# Editing a minibinder against a Flavobacteriaceae transposase

Our target is a transposase from Flavobacteriaceae, possibly a single domain of it.

Target sequence: MKYQPFETGHYFHIYNRGNNNENIFLEKENYTYFLKLMKKYLLQVSNIYSYCLLPNHFHILLKFKEDSEFQVDKKEKKPVLHQPFSNMLNAYTKSINKRYNRKGSLFQEHLKRIKITEEQYFFKSDYIREHKSIAPSN

Starting binder sequence: MKKKYYLAFQPVLYRDKDGELDFLIIVAKGKTKEKALKKLEKKVRKFKAEYPYVVLSPIIVEEREEEV

In silico complex, binder last:
């Protein structure tokens, strides 16, 4: 499956799931830490409008900043929009591996995303069936 | 030629048929803000009729442009 490239100034539904449908959140503290990482990494490139953290997957609705909103601290490089997500997920995985004596990747390969630019079928049976999971207890 | 359109979308937390909580975003498109919102309301109403446990996040309306 090919995923849409990230684009500045657009809303995206971003989601991913644990490998083998395993839980990525095991304790309350895991949710809190993931939110902390979202703030640390994702707000650099986006505004977050909604999120849902479920035991074995997560969903984020965000809008990437416009090109004009990125600072030009003499670097003037276009941001690599996917990099903060990689950094966030890697940091989370490393913490989980250390805390629970685990090895290897935690998340499925390739961050899943859908650009919100047209009428979408998010509640169509196919999409809904792919997102069955246990929600967090709070 | 570019024409304005509106996307109205609402994040939804719901309990699926298996009793598990899940998340989706319902999206509607319209030539005016009012048309997009009315279409969204209709989609959400249909969804709530099928799924009795629904928590709605605030609606987002975005003005966009498309090539015609």
């Amino acid at each position: 499956m090919k995923y849409q490239p990230f684009e500045t100034g657009h809303y995206f539904h971003i989601y991913n799931r644990g490998n083998n449908n395993e839980n990525i959140f095991l304790e309350k503290e895991n949710y809190t830490y993931f939110l902390k990482l979202m703030k640390k990494y994702l707000l650099q490139v986006s505004n977050i409008y909604s999120y849902c953290l479920l035991p074995n997957h997560f969903h984020i609705l965000l809008k990437f900043k416009e090109d004009s909103e990125f600072q030009v601290d003499k670097k003037e490089k276009k941001p690599v929009l996917h990099q903060p997500f990689s950094n966030m997920l890697n940091a989370y995985t490393k913490s989980i591996n250390k805390r629970y004596n685990r090895k290897g990747s935690l998340f499925q390969e390739h961050l899943k995303r859908i650009k919100i630019t047209e009428e979408q079928y998010f509640f169509k049976s196919d999409y809904i069936r792919e997102h069955k999971s246990i929600a967090p207890s709070n | 030629m570019k024409k304005k359109y509106y996307l109205a979308f609402q994040p939804v937390l719901y309990r699926d048929k298996d009793g598990e909580l899940d998340f989706l975003i319902i999206v509607a498109k319209g030539k005016t803000k009012e048309k997009a919102l009315k279409k969204l309301e209709k989609k959400v109403r249909k969804f709530k009729a099928e799924y009795p446990y629904v928590v709605l996040s605030p609606i987002i309306v975005e003005e966009r442009e498309e090539e015609v």

The structures and binding effects in this talk are all computed, not measured, and only experiments could confirm them.

## Trial 1

The first replacement is histidine in place of Val27, on the binder's second strand. Val27 packs against the target's Ile116 and Phe122.

The histidine mutant should bind the target far less avidly than the incumbent, so the starting design stays. The model finds no placement for His27 that it trusts. A likely reason is polarity: histidine is a poorer match than valine for two nonpolar neighbors.

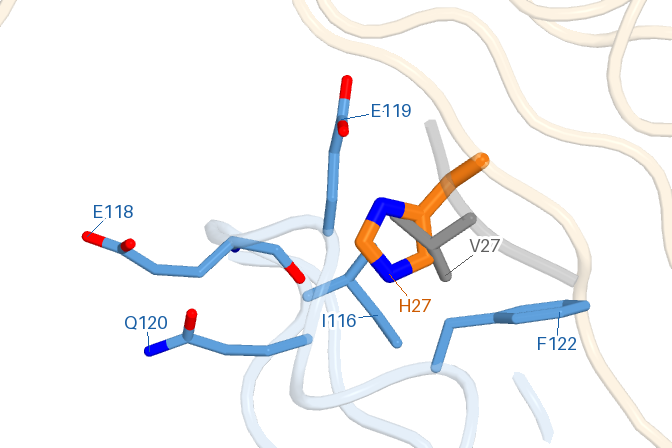
Close-up of histidine in place of Val27, with the old side chain gray, the new one orange, and the target's Ile116, Glu118, Glu119, Gln120 and Phe122 blue. Each close-up shows one of several predicted models, with close polar atoms joined by dashes; only those that persist from model to model count as bonds in the text.

## Trial 2

Two replacements come together: tyrosine in place of Phe9 and glutamine in place of Val27. Phe9, on the first strand, packs on the target's Tyr11, Leu61 and Ile116. Val27 still sits against Ile116 and Phe122.

If we introduce this pair, what we should see is much looser binding, and the incumbent stays. Neither new side chain gets a reliable position. Both edits add polarity beside nonpolar target residues, which may be the trouble, but the pair can't be split.

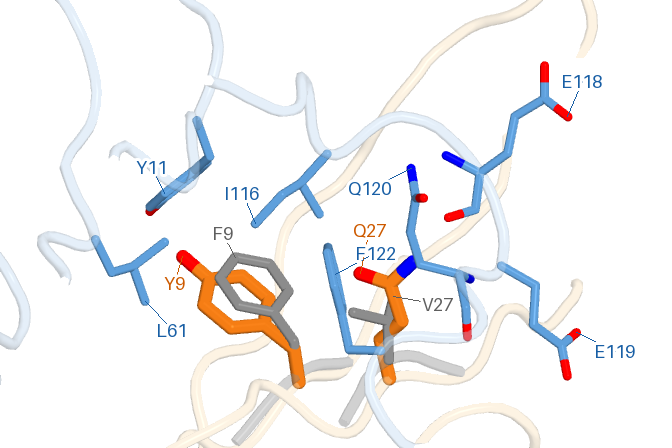
Close-up of tyrosine in place of Phe9 and glutamine in place of Val27, laid onto the earlier design's pose, with the target's Tyr11, Leu61, Ile116, Glu118, Glu119, Gln120 and Phe122.

## Trial 3

Now the fourth strand, with threonine in place of Arg64. The arginine side chain hydrogen-bonds to the backbone of the target's Gly9 and to His10.

Predicted interface quality for threonine at 64: likely worse than that of the incumbent, which stays. Thr64's own contacts can't be read with confidence. Threonine is much shorter than arginine and uncharged, so it probably can't replace those hydrogen bonds.

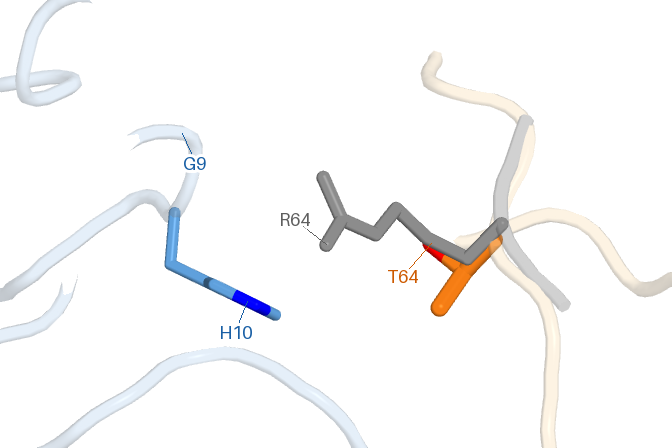
Close-up of threonine in place of Arg64, laid onto the earlier design's pose, with the target's Gly9 and His10.

## Trial 4

This trial pairs isoleucine in place of Phe9 with arginine in place of Lys43. Phe9 packs on the target's Tyr11, Leu61 and Ile116; Lys43, on the first helix, only grazes Glu119 and Gln120.

The double mutant should bind the target more avidly than the incumbent, and it becomes the new incumbent. Ile9 now packs on Tyr11 alone, while Arg43 packs on Glu118 and forms a salt bridge with it. Elsewhere, the binder's Ile25 gains Ile116 and Lys39 gains a salt bridge to Glu118. Arginine's positive charge suits that glutamate, though the trial doesn't say which edit matters more.

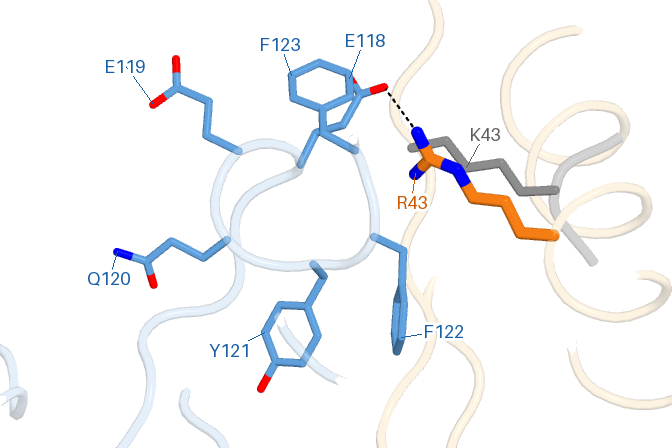
Close-up of arginine in place of Lys43, with the target's Glu118, Glu119, Gln120, Tyr121, Phe122 and Phe123.

## Trial 5

Back to position 9, with tryptophan in place of Ile9, which packs on the target's Tyr11.

If we introduce tryptophan here, what we should see is much looser binding; the incumbent holds. The model can't settle Trp9 against the target. Tryptophan is far bulkier than isoleucine, so it may simply be too big for this spot.

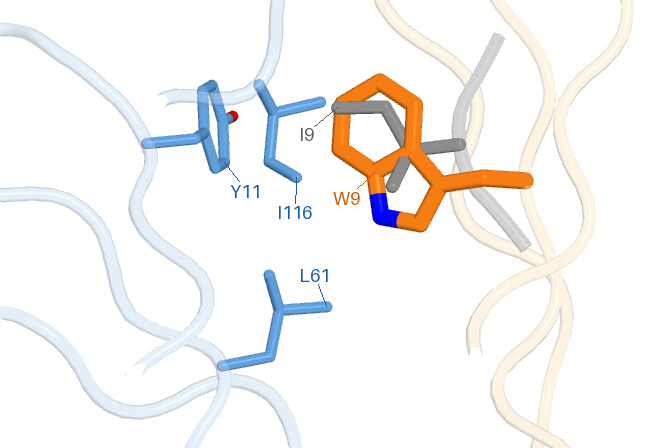
Close-up of tryptophan in place of Ile9, with the target's Tyr11, Leu61 and Ile116.

## Trial 6

Four replacements arrive at once: tyrosine in place of Leu7, valine in place of Phe23, glutamine in place of Ile26 and glutamine in place of Phe47. Phe23 packs on the target's Cys52 and His59. Leu7 lightly touches Ile116, Phe47 lightly touches Ile128, and Ile26 has no steady contact.

Predicted interface quality for the four together: likely far worse than that of the incumbent, which stays. None of the new side chains is placed with confidence. Valine is smaller than phenylalanine and may fill less space by Cys52 and His59, but the other three edits could be equally to blame.

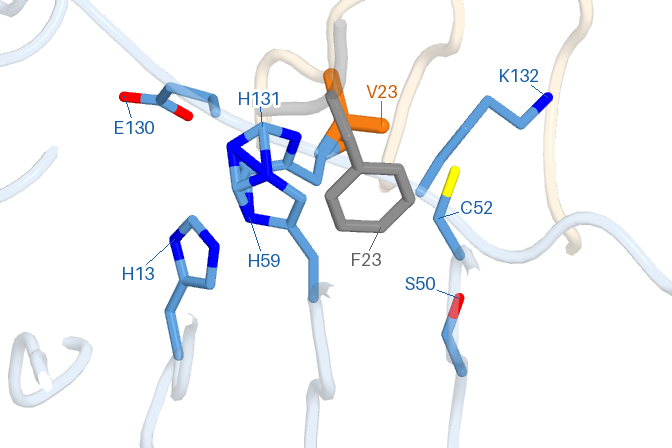
Close-up of valine in place of Phe23, with the target's His13, Ser50, Cys52, His59, Glu130, His131 and Lys132.

## Trial 7

Here we have valine in place of Pro11 and glutamine in place of Asp18. Pro11, on the first strand, packs on the target's Ser50. Asp18, in a loop, has no steady contact.

The double mutant should bind the target about as the incumbent does, so the incumbent stays. Val11 makes only light contact with Tyr49, Ser50 and Leu61, and Gln18 with Lys132. The binder's Phe23, Val27 and Phe47 gain packing on His13, Glu118 and Lys124, while its Asp22 loses hydrogen bonds to His57 and His59. Perhaps these gains and losses roughly cancel.

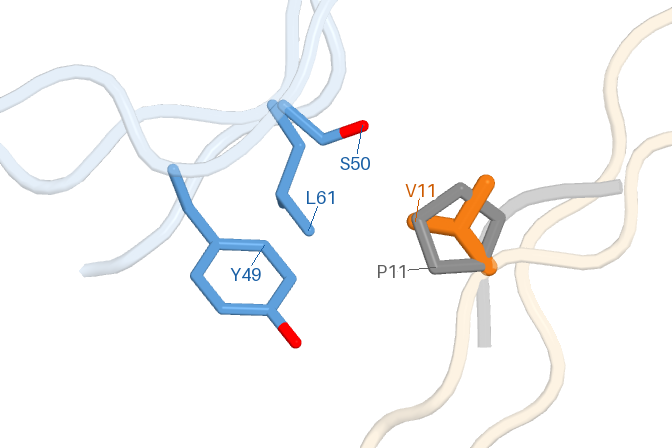
Close-up of valine in place of Pro11, with the target's Tyr49, Ser50 and Leu61.

## Trial 8

Four more together: threonine in place of Ile25, methionine in place of Arg43, alanine in place of Tyr51 and glutamate in place of Arg64. Ile25 packs on the target's His13, Leu61 and Ile116. Arg43 packs on and salt-bridges Glu118. Tyr51 grazes Ile128 and Lys132. Arg64 hydrogen-bonds to Gly9's backbone and packs on His10, with Lys63's like charge nearby.

If we introduce all four, what we should see is much looser binding, and the incumbent stays. No new contact can be trusted. Methionine has no charge to offer Glu118, one plausible loss among several.

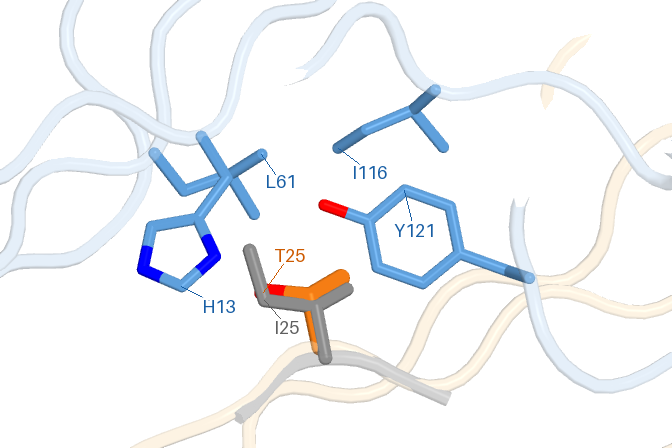
Close-up of threonine in place of Ile25, laid onto the earlier design's pose, with the target's His13, Leu61, Ile116 and Tyr121.

## Trial 9

Next, glutamate in place of Asp22 and methionine in place of Ile25, both on the second strand. Asp22 hydrogen-bonds to the target's His57 and His59; Ile25 packs on His13, Leu61 and Ile116.

Predicted interface quality for this pair: likely worse than that of the incumbent, which stays. Met25 keeps all its neighbors and adds Tyr121, but Glu22 merely skims His131 and Lys132. The lost hydrogen bonds may contribute, yet trial 7 lost them too without a clear penalty, so the cause stays open.

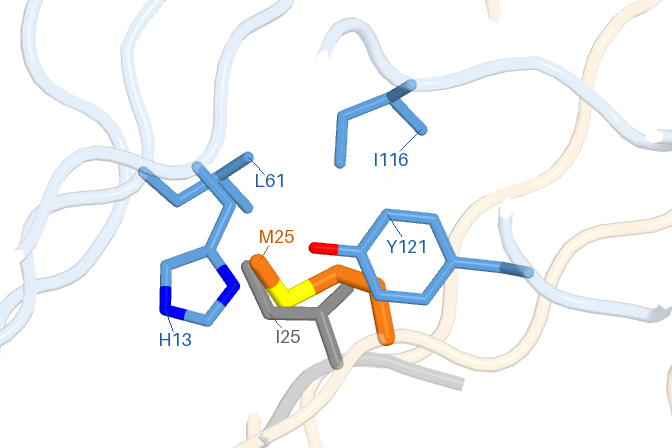
Close-up of methionine in place of Ile25, with the target's His13, Leu61, Ile116 and Tyr121.

## Trial 10

This time it is asparagine in place of Ile25 and leucine in place of Glu62. Ile25 has the same three neighbors, and Glu62, on the fourth strand, packs on the target's Tyr11 and salt-bridges Lys63.

The double mutant should bind the target far less avidly than the incumbent, which stays. Neither residue is modelled reliably. Asparagine brings polarity to a largely nonpolar spot and leucine gives up a charge facing Lys63; either could hurt.

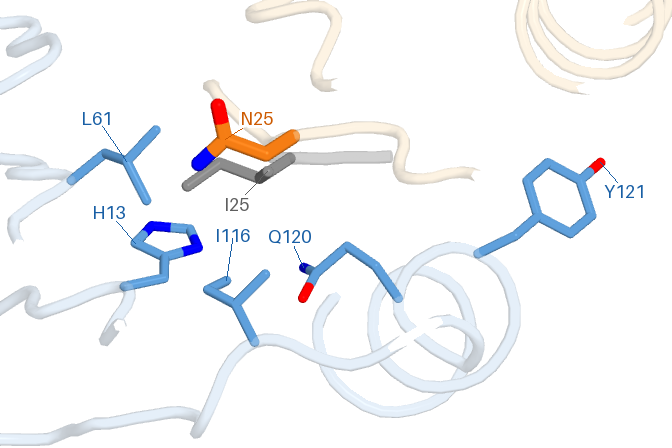
Close-up of asparagine in place of Ile25, with the target's His13, Leu61, Ile116, Gln120 and Tyr121.

## Trial 11

Four replacements again: arginine in place of Lys17, isoleucine in place of Phe23, valine in place of Leu24 and leucine in place of Glu62. Lys17 lightly touches the target's Lys132, Phe23 packs on Cys52 and His59, Leu24 packs on Ile128, and Glu62 packs on Tyr11 and salt-bridges Lys63.

If we introduce this set, what we should see is much looser binding; the incumbent stays. The new contacts are again uncertain. Leucine at 62 loses the charge opposite Lys63, as in trial 10, though it has company both times.

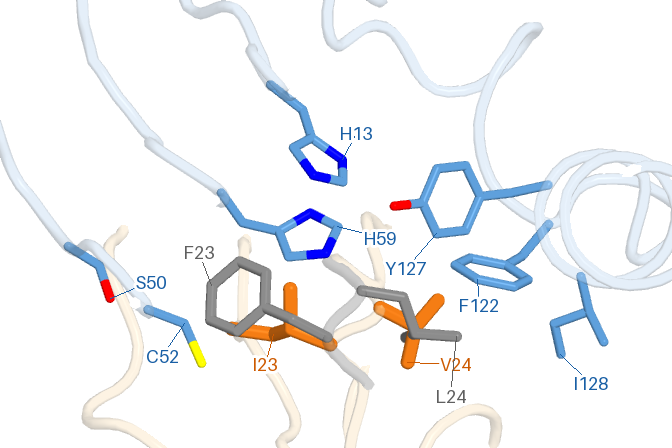
Close-up of isoleucine in place of Phe23 and valine in place of Leu24, laid onto the earlier design's pose, with the target's His13, Ser50, Cys52, His59, Phe122, Tyr127 and Ile128.

## Trial 12

Now phenylalanine in place of Pro11 and histidine in place of Arg64. Pro11 packs on the target's Ser50; Arg64 hydrogen-bonds to Gly9's backbone and packs on His10.

Predicted interface quality for this pair: likely far worse than that of the incumbent, which stays. The model commits to neither side chain. Phenylalanine is much larger than proline and histidine shorter than arginine, so either size change may be at fault.

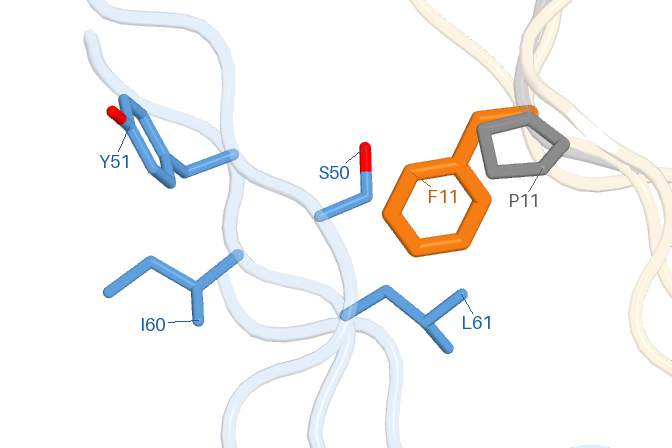
Close-up of phenylalanine in place of Pro11, laid onto the earlier design's pose, with the target's Ser50, Tyr51, Ile60 and Leu61.

## Trial 13

Two neighbors change: methionine in place of Phe23 and arginine in place of Leu24. Phe23 packs on the target's Cys52 and His59, Leu24 on Ile128.

The double mutant should bind the target more avidly than the incumbent, and it takes over that role. Met23, also nonpolar, keeps both neighbors; Arg24 has no steady contact. The whole pose shifts, and the listed contacts don't explain the gain.

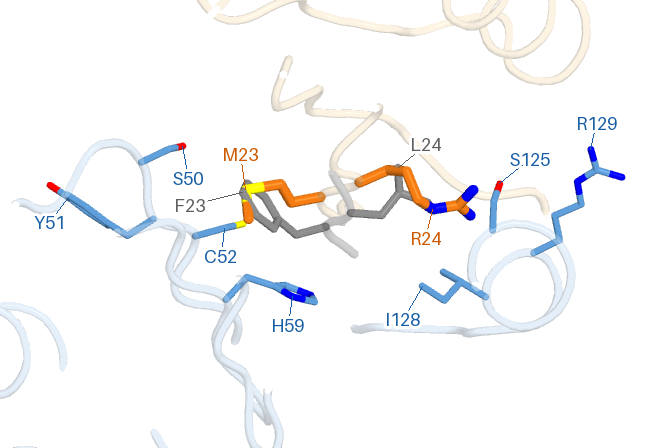
Close-up of methionine in place of Phe23 and arginine in place of Leu24, with the target's Ser50, Tyr51, Cys52, His59, Ser125, Ile128 and Arg129.

## Trial 14

A single replacement: aspartate in place of Glu62, which packs on the target's Tyr11 and salt-bridges Lys63.

If we introduce aspartate, what we should see is tighter binding, and this design becomes the incumbent. Asp62 still packs on Tyr11, but the salt bridge is no longer seen, and the pose shifts again. The negative charge near Lys63 survives, yet the contacts alone don't account for the improvement.

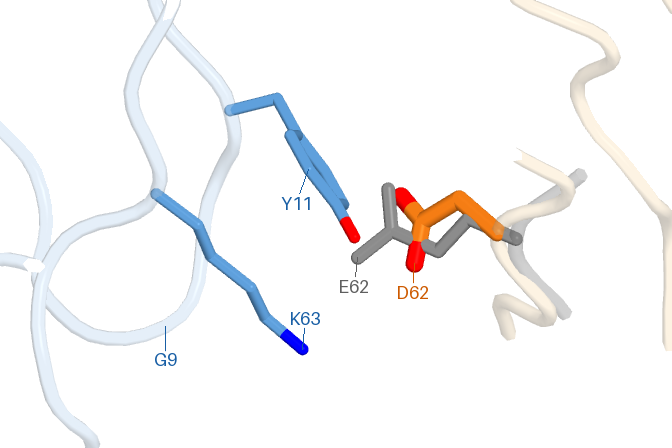
Close-up of aspartate in place of Glu62, with the target's Gly9, Tyr11 and Lys63.

## Trial 15

Four replacements: proline in place of Val27, arginine in place of Lys29, aspartate in place of Glu41 and glutamine in place of Ser57. Val27 packs on the target's Ile116 and Tyr121. Lys29 packs on Glu118 and hydrogen-bonds to it through its backbone. Ser57 grazes Ser50, and Glu41 has no steady contact.

Predicted interface quality for the four together: likely better than that of the incumbent, so all four are carried forward. Pro27 packs on Ile116, Glu118, Tyr121 and Phe122. Arg29 keeps its packing but loses the backbone hydrogen bond; positions 41 and 57 change little. The binder's Leu7, Leu13 and Met23 gain packing on Tyr11, Cys52 and Ser50, while Arg64 no longer packs on His10. Nonpolar proline suits its surroundings, but the credit can't be assigned.

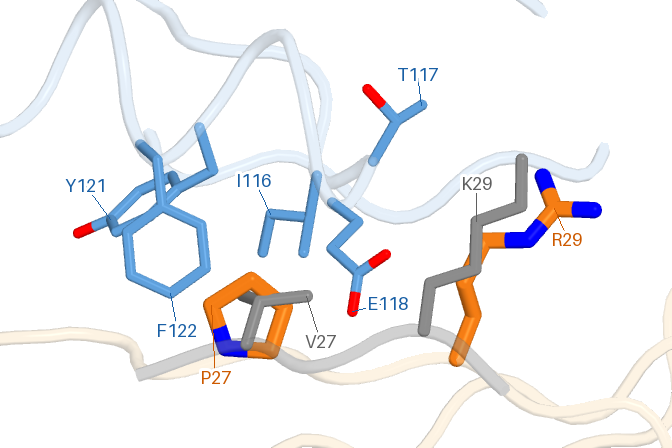
Close-up of proline in place of Val27 and arginine in place of Lys29, with the target's Ile116, Thr117, Glu118, Tyr121 and Phe122.

## Trial 16

Finally for the second strand, threonine in place of Asp22, which hydrogen-bonds to the target's His59 and salt-bridges Lys132.

The threonine mutant should bind the target more avidly than the incumbent, and it replaces it. Thr22 keeps the hydrogen bond to His59 and drops the salt bridge. Nearby, the binder's Leu21 gains a backbone hydrogen bond to His57, Ile26 packs on Tyr121 and Pro27 on Thr117; Ile25 loses its backbone hydrogen bond to and packing on Tyr121, and Pro27 loses Phe122. Threonine is polar enough to hold His59 without a charge, and the rearranged neighbors may supply the rest.

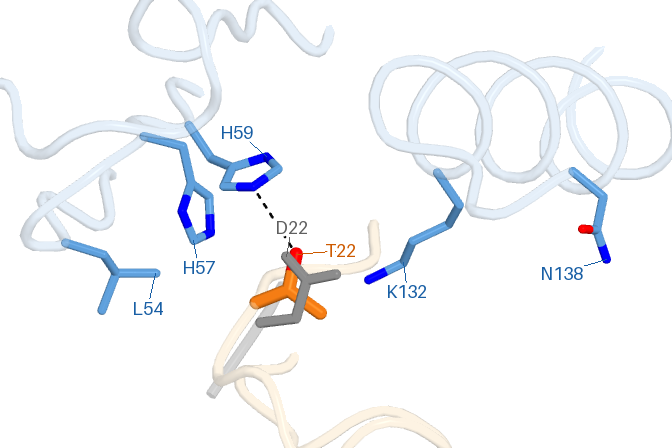
Close-up of threonine in place of Asp22, with the target's Leu54, His57, His59, Lys132 and Asn138.

## What this target wants from a binder

The trial 16 design is the overall best, predicted to be far better than the start.

Best design sequence: MKKKYYLAIQPVLYRDKDGELTMRIIPARGKTKEKALKKLDKRVRKFKAEYPYVVLQPIIVDEREEEV

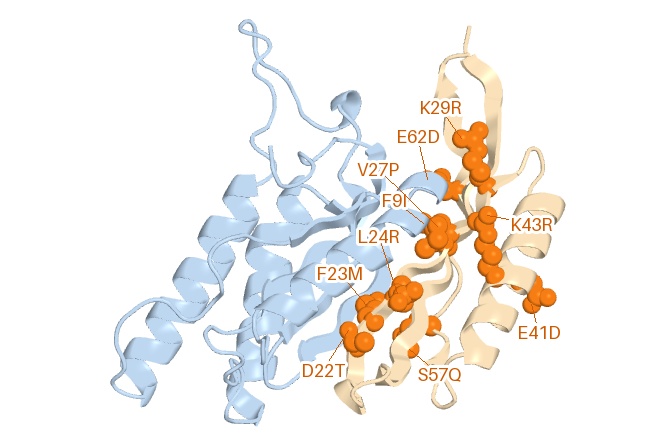
The whole complex, with the target pale blue, the binder pale orange, and the side chains that differ from the start shown as orange spheres.

The predictions favor a nonpolar center. Binder positions 9, 25 and 27 meet the target's Ile116, with Tyr11, Leu61 and Tyr121 close by. Isoleucine serves at 9, where tryptophan alone is predicted to be far worse. Isoleucine also stays at 25, where every substitute scored poorly, though always in company. Position 27 favors valine or proline over histidine. At 23, methionine keeps Cys52 and His59 covered, and at 11 a small nonpolar residue appears safer than phenylalanine; both lessons come from combined edits.

Around that center, charge and polarity count. Arginine at 64 reaches Gly9 and His10, and threonine alone is predicted to be worse. An acid at 62 faces Tyr11 and Lys63, with aspartate favored over glutamate; leucine appeared only in poor combinations. Positive residues at 39 and 43 answer Glu118. At 22, threonine holds His59 and is favored over aspartate.

What to avoid, on these predictions, is polarity against Ile116, oversized rings at 9 and probably 11, and loss of the charged residues at 62 and 64.